# Nanobody binding around a loop tryptophan in a DUF3293 protein

A tryptophan in a loop of the target, a DUF3293 domain-containing protein, lay at the center of the site, where all three CDRs of the starting nanobody met it. Every structure and binding effect described here was predicted by computation, and none was measured.

Target sequence: MSPPPALALSGALLQAFLATRYTALTPFGPVEIRIGKRHPVLERELARCGHDRWVYIGACNPRAQLLDDAHNRRRHLHFGRLLARLGRPGWSGHGLPADAAWPPEPAWLVPGLDAALAHRLALRYGQLAYVCGGRETVAELRCSGLSSP

Starting nanobody: QVQLVESGGGLVQAGGSLRLSCAASERLSTFAIMGWFRQAPGKEREFVAAIRGYSGSTDYADSVKGRFTISRDNNKNTISLQMNSLKPEDTAVYYCAATSRKYGGVSEESFDHWGQGTQVTVSS

The two are predicted to dock like this:
Amino acid sequence: MSPPPALALSGALLQAFLATRYTALTPFGPVEIRIGKRHPVLERELARCGHDRWVYIGACNPRAQLLDDAHNRRRHLHFGRLLARLGRPGWSGHGLPADAAWPPEPAWLVPGLDAALAHRLALRYGQLAYVCGGRETVAELRCSGLSSP
Amino acid sequence: QVQLVESGGGLVQAGGSLRLSCAASERLSTFAIMGWFRQAPGKEREFVAAIRGYSGSTDYADSVKGRFTISRDNNKNTISLQMNSLKPEDTAVYYCAATSRKYGGVSEESFDHWGQGTQVTVSS
């Protein structure tokens, strides 16, 4: 390939994603997801609902470019409605940056969302990455292939 | 396209004050960090001051701490640099800069948008 491929997450951006607390309010209470950790309560409650996987994915700040709160709220709500239309309703939450200089970011915890659909949704909303997990797995960061400008 | 326009530069005697302003073509809330850099003839552009859009926290180069103050006015879409106790060493072209990148620092490489610059000359 003559030009280099689109840059994957690296440096400060990668470290920020890895350090983020991914929160959501679920019917069984609040959850906090951390990349690299198991989440046994979430795993058990999803299994009780017939789901063996989840995705944590947002619509805000496409390609890691900050938008104001009003724009991000509109994107967040639009994404939530789309998820519901696709039969994949999510639970709303926020990615909470480790560095308090950066704002919380609205996002969705989506039970049962498969990898192929998650990838297409990430591309549609300009998301560089999302978090996924399943039964007896650690939460993992998945890159969409987009890069920050 | 984001446009940043500086104003307020000029000639001032050592010990004097100037206030620089930077008008942005977009609301300041779309920027994660805004700031000021300066470049003296024959030297590299150097960081002066920055303000973070969400937290409002500020950073200053050691050479200007206590003398310069960065501030913002979200209603006018401007940031300002109040420069007091000016020294001949402060003579430079001052550039307004901004970035929307999440998790960027205050180094020059983190900034995507730059103004044309305004000359500040401090005479002895």

Numbering is sequential along each chain and follows no antibody scheme. The tryptophan, target W102, was contacted by binder A32 and I33 in CDR1, Y54 in CDR2 and Y103 in CDR3. CDR3 also made backbone hydrogen bonds to target A64 and L66 in a second loop, and a salt bridge to target E105.

## The CDRs around target W102 and L66

Trial 1 made F31V/K102R. Binder F31 had grazed target L66, while binder K102 packed on N61 and A64, hydrogen-bonded to the A64 backbone and formed the salt bridge with E105. The pair was predicted to diminish binding greatly and was dropped. No reliable complex emerged. Arginine keeps the positive charge and F31 made little contact, so the contacts do not explain the loss.

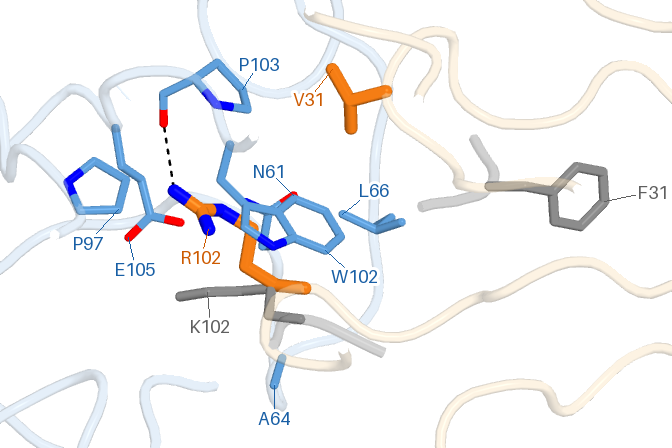
F31V/K102R near target N61, A64, L66, W102 and E105, with old side chains in gray, new ones in orange and target residues in blue. Throughout, dashed lines are the polar contacts of just the one model drawn; the description keeps to bonds found in a majority of the models.

Trial 2 introduced T30V/S55G. Binder T30 had lightly touched target L66 and D68, and S55 in CDR2 rested against target A101. This variant was predicted to bind more weakly and was set aside. Its placement was uncertain. Both mutations remove a hydroxyl, and glycine may also loosen CDR2, but their effects could not be separated.

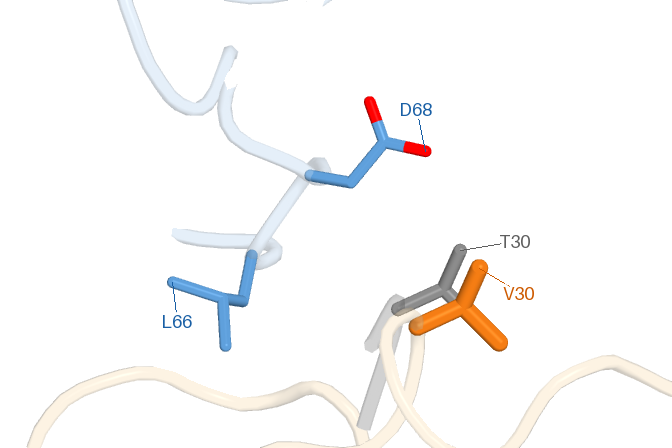
T30V beside target L66 and D68.

Trial 3 altered CDR3 with R101Q/Y103L. Binder R101 had only brushed target A64, Q65, W102 and P149, whereas Y103 lay against L13, A16, P97 and W102. The change was predicted to be severely damaging and was rejected. No dependable pose was found. Leucine may cover this largely nonpolar patch less well than an aromatic ring, although the lost charge could also matter.

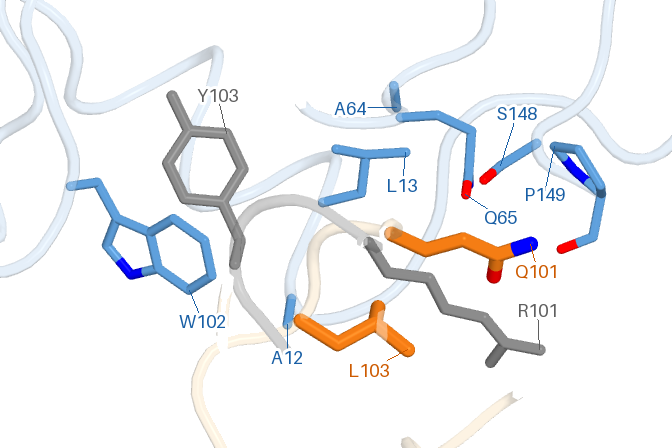
R101Q/Y103L laid onto the parent's pose, with target L13, A64, Q65, W102 and P149.

In trial 4, A32M replaced a CDR1 alanine that sat against target L66 and W102. Much weaker binding was predicted, and alanine stayed. The variant could not be placed with confidence, probably because the space between those two target residues cannot accommodate a long side chain.

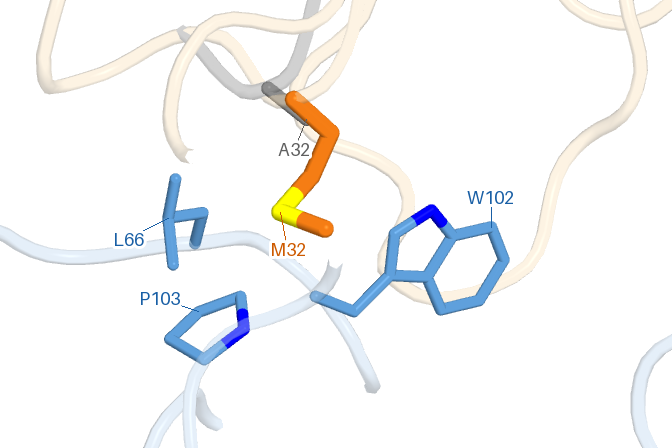
A32M with target L66, W102 and P103.

Trial 5 tested G104D, at a CDR3 glycine in marginal contact with target W102. The mutation was predicted to diminish binding and was not kept. The pose was unresolved, but a carboxylate may be costly to place beside the tryptophan without a charged partner.

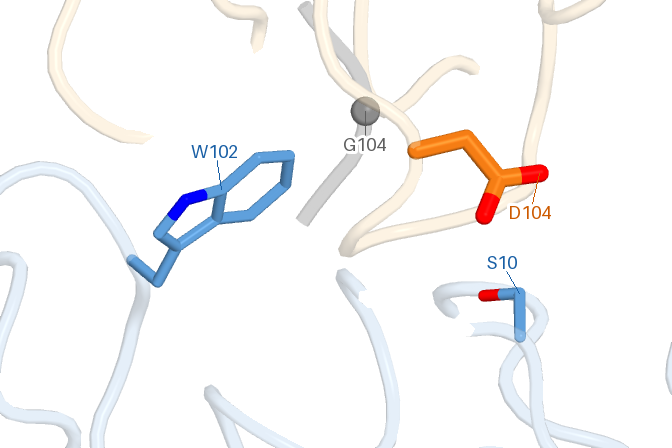
G104D near target S10 and W102.

Trial 6 tested G104S, at the same glycine on the edge of target W102. It was predicted to boost binding and entered the parent sequence. Serine still only grazed W102, so the contacts do not account for the gain. A small neutral side chain might steady the loop without the cost of aspartate's charge.

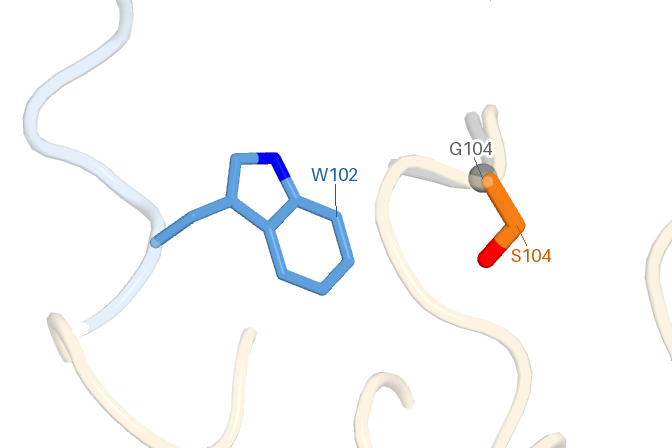
G104S beside target W102.

## The L66 loop and the CDR2 face

Trial 7 combined F31V/S100F. In this parent, binder F31 had no persistent target contact, and S100 made a backbone hydrogen bond with target L66. The variant was predicted to bind more tightly, and both mutations were carried forward. V31 lightly touched L66, and F100 kept the backbone bond. Binder T30 now packed on target D68, while K102 gained contact with W102 and lost it with N61. These shifts suggest that the loops settled differently, though neither mutation can be credited alone.

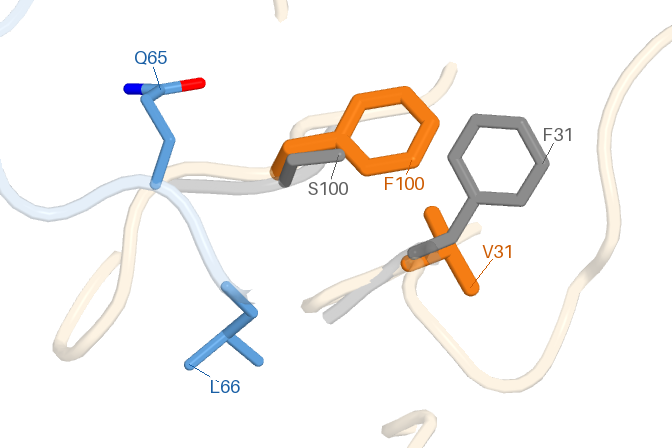
F31V/S100F next to target Q65 and L66.

Trial 8 made Y54F/S104N. Binder Y54 had lain against target W102 and P103, with S104 at the fringe of W102. A large loss of binding was predicted, leaving the parent sequence unchanged. No trustworthy pose resulted. The tyrosine hydroxyl may matter, or asparagine may be too large for position 104.

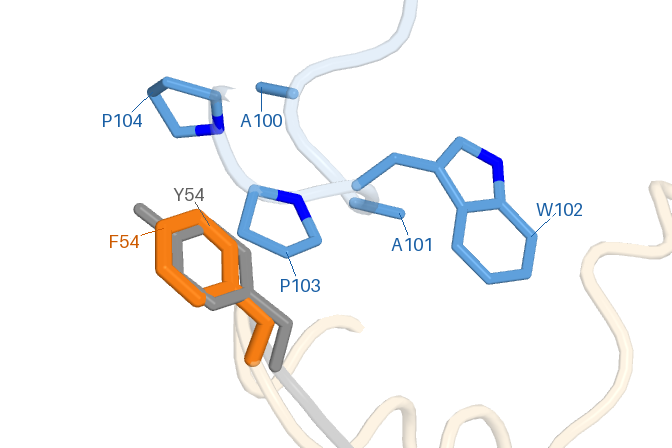
Y54F against the target loop from A100 to P104.

Trial 9 introduced T30Y/V106T. Binder T30 had packed on target D68, and V106 in CDR3 had no lasting contact. The pair was predicted to be advantageous and joined the parent sequence. Y30 spread across target L66, L67 and D68, while T106 stayed out of steady contact. Binder I33 lost its packing on W102, and K102 its packing on E105, though the salt bridge remained. Wider coverage by the tyrosine ring is a plausible cause, but an indirect effect of T106 is also possible.

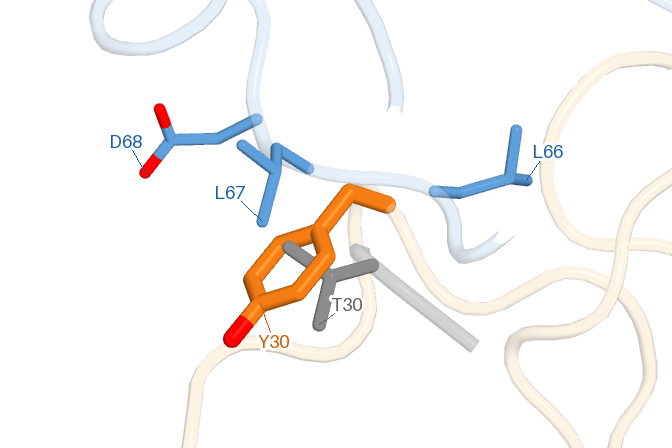
T30Y alongside target L66, L67 and D68.

## CDR3 at target A64 and E105

Trial 10 paired Y54F/K102I. Binder Y54 had contacted target W102 and P103. K102 packed on target A64, L66 and W102, with its backbone bond to A64 and its salt bridge to E105. The variant was predicted to bind far more weakly and was discarded. It had no well-defined pose. Isoleucine cannot form the salt bridge, a likely cost, although Y54F may have contributed.

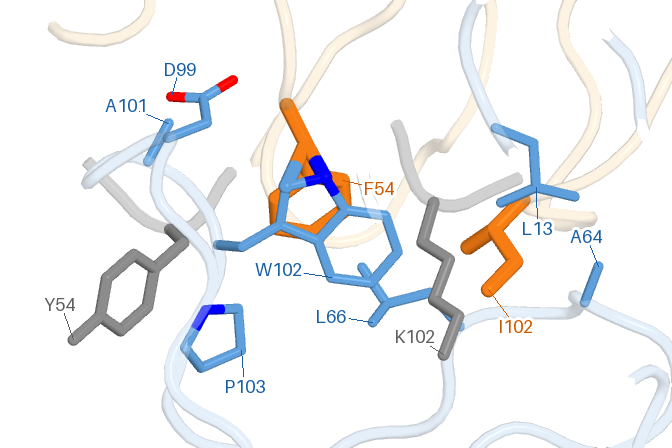
Y54F/K102I among target A64, L66, A101, W102 and P103.

Trial 11 paired I33T/K102R. Binder I33 no longer had a steady contact, and K102 still engaged target A64, L66, W102 and E105. Tighter binding was predicted, and both mutations passed into the parent sequence. R102 kept the backbone bond and salt bridge and packed on A64, L66 and E105, while T33 brushed W102. In CDR1, V31 settled onto target L66, L67 and D68, as Y30 left L67 and D68 and A32 left W102.

Arginine's broad charged group may fit E105 better, or the CDR1 rearrangement may have helped. The parent now held both mutations from trial 1, which suggests that their effect depended on the surrounding sequence.

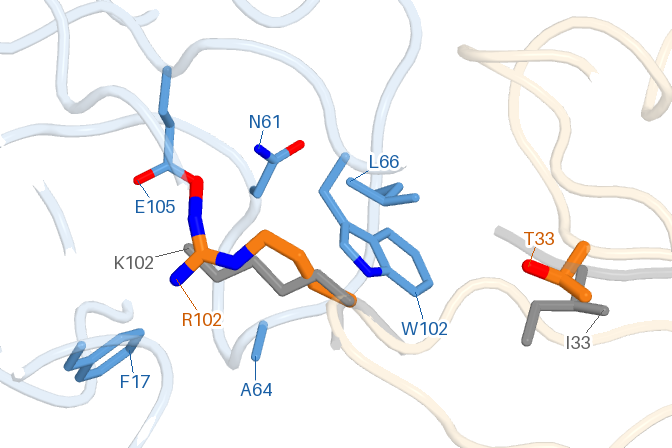
I33T/K102R with target A64, L66, W102 and E105.

Trial 12 made S57L/R102T. Binder S57 in CDR2 had just reached target A101, and R102 engaged A64, L66 and E105. These mutations were predicted to diminish binding sharply and were not retained. No pose could be assigned reliably. Threonine is short and neutral, so loss of the salt bridge is a reasonable explanation, with the role of L57 unknown.

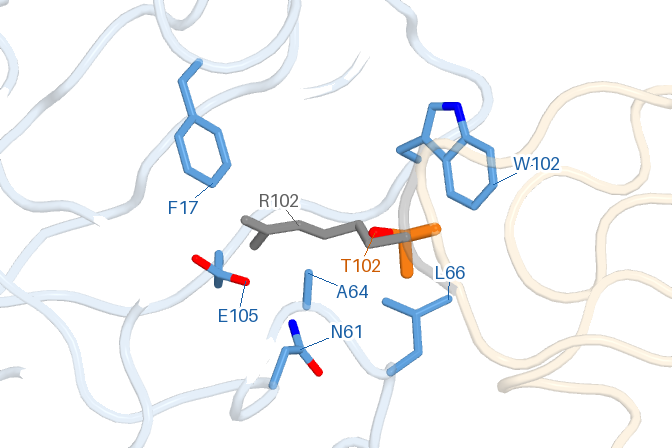
R102T superposed on the parent's pose, with target A64, L66, W102 and E105.

## The helical patch and the two target loops

Trial 13 introduced Y103F/S104M. Binder Y103 had packed on target L13, A16 and F17 in a helix, as well as P97 and W102, and S104 skimmed W102. The pair was predicted to be highly damaging and was dropped. Both new residues nevertheless kept the old contacts. Binder R102 gained packing on target N61, and S55 lost a hydrogen bond that it had been making to the A101 backbone. That loss, the missing hydroxyl or methionine's bulk could contribute, but the contacts explain little of so large an effect.

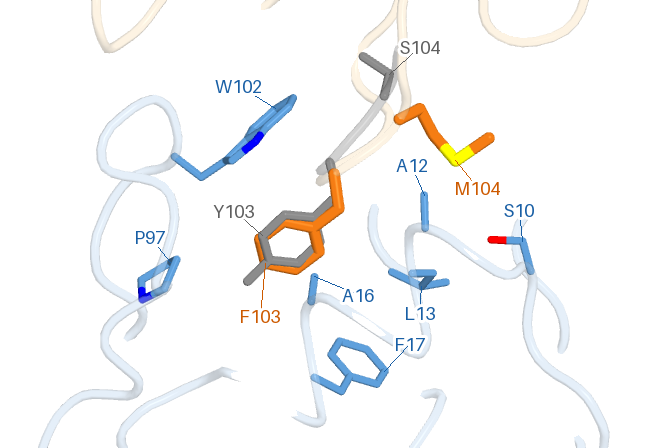
Y103F/S104M near target L13, A16, F17, P97 and W102.

Trial 14 tested T33I/Y54W. Binder T33 had lightly touched target W102, and Y54 covered W102, P103 and P104. Binding was predicted to be much weaker, so the parent sequence stood. W54 contacted the same residues as the tyrosine. I33 and A32 packed on W102, and Y30 returned to L67 and D68, while V31 lost its packing from L66 to D68. The cost may lie in that CDR1 shift or in the larger ring at position 54. More contact with target W102 was not enough to offset it.

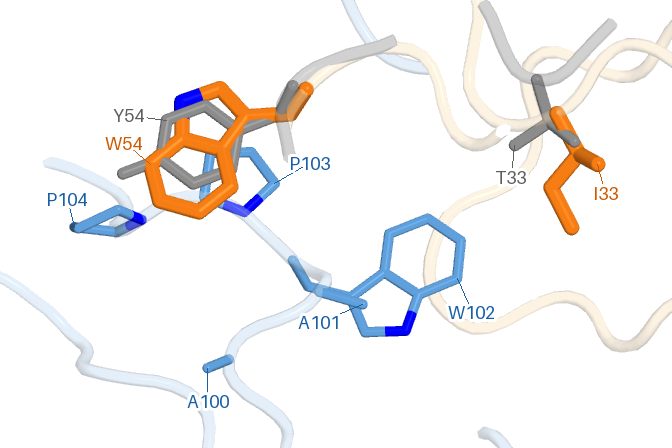
T33I/Y54W by target A101, W102, P103 and P104.

Trial 15 made Y54L/F100L. Binder Y54 had lain along target W102 to P104, and F100 was bonded through its backbone to L66. The variant was predicted to bind far more weakly and was rejected. Its position on the target was undetermined. Leucine can still make a backbone bond, so suspicion falls more on losing the flat ring against tryptophan and proline, although F100 may help shape CDR3.

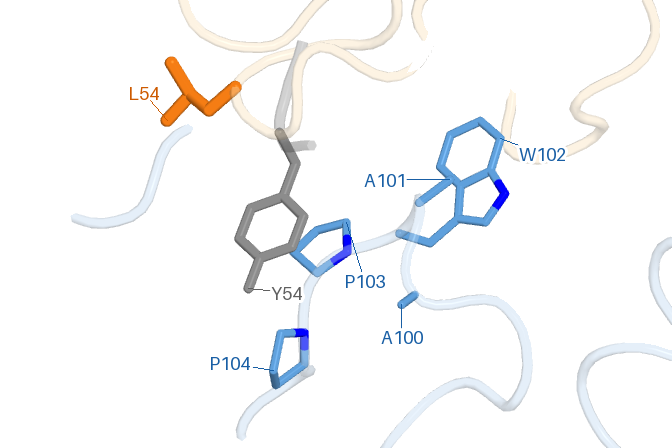
Y54L overlaid on the parent's pose, with target A100 to P104.

Trial 16 combined V31L/Y103L. Binder V31 had packed on target L66, L67 and D68, and Y103 spanned the helical patch, P97 and W102. A steep fall in binding was predicted, and neither mutation was kept. No credible pose was obtained. As in trial 3, leucine may have been a poor substitute for the tyrosine ring, though L31 could also have fitted badly.

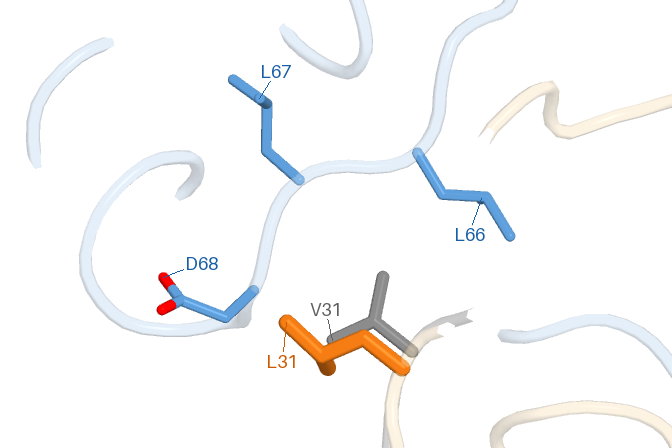
V31L placed on the parent's pose, beside target L66, L67 and D68.

In trial 17, S55Y replaced a binder serine that packed on target A101 and hydrogen-bonded to its backbone. It was predicted to be strongly damaging, and serine remained. The complex could not be modelled with confidence. Tyrosine probably crowds the loop and holds its hydroxyl too far out to make the same bond.

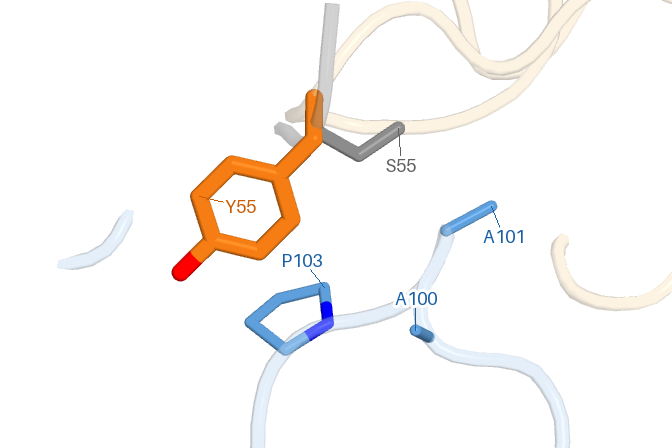
S55Y near target A100, A101 and P103.

Trial 18 introduced F100Y/R102F. Binder F100 had made the backbone bond to target L66, while R102 bonded to A64, packed on A64, L66 and E105, and supplied the salt bridge. The pair was predicted to diminish binding greatly and was discarded. Both backbone bonds survived, F102 added packing on target W102 and P103, and Y30 regained D68, but the salt bridge was gone. Extra nonpolar contact apparently could not replace the charge pair, although Y100 was not tested alone.

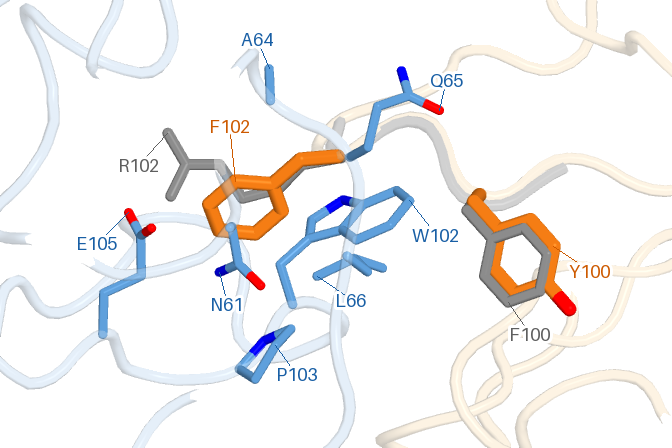
F100Y/R102F with target A64, L66, W102, P103 and E105.

## The whole interface

The best design came from trial 11 and carried T30Y/F31V/I33T/S100F/K102R/G104S/V106T. It was predicted to bind much more tightly than the starting nanobody, and its interface was modelled with confidence.

Final nanobody: QVQLVESGGGLVQAGGSLRLSCAASERLSYVATMGWFRQAPGKEREFVAAIRGYSGSTDYADSVKGRFTISRDNNKNTISLQMNSLKPEDTAVYYCAATFRRYSGTSEESFDHWGQGTQVTVSS

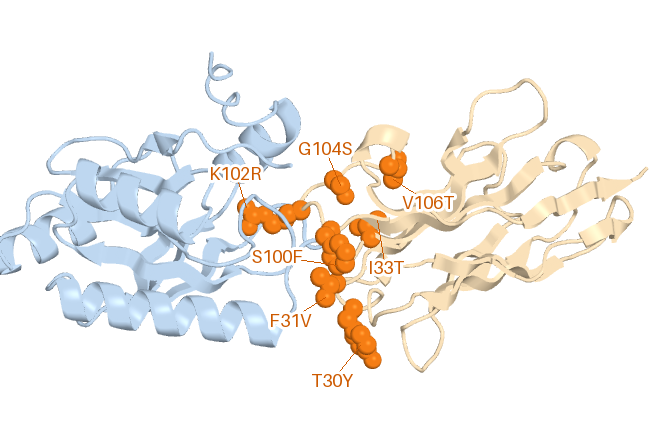
The whole final complex, with the target in pale blue, the binder in pale orange and side chains that differ from the start as orange spheres.

The predictions favor a binder that surrounds target W102 while pairing its CDR3 backbone, at positions 100 and 102, with target L66 and A64. Binder position 102 appears to need a long, positive side chain for target E105, with arginine in the best design. Tyrosine is favored at binder 103, against L13, A16, F17, P97 and W102, and at binder 54, along W102 to P104. Every replacement of either tyrosine was predicted to be damaging, though each came with a second mutation. Serine suits binder 55, where it bonds to the A101 backbone, and valine at 31 can cover L66 to D68. In the final model, binder R52 also packed on W102, and R101 hydrogen-bonded to the backbone of target P149.

The predictions argue against bulk at binder positions 32 and 55, loss of the charge at 102, and charged or larger residues in place of serine at 104. They also caution against judging a design by added contacts alone, or a mutation by a single background: F31V and K102R were predicted to be damaging together in the starting sequence, yet both belonged to the design with the best predicted binding.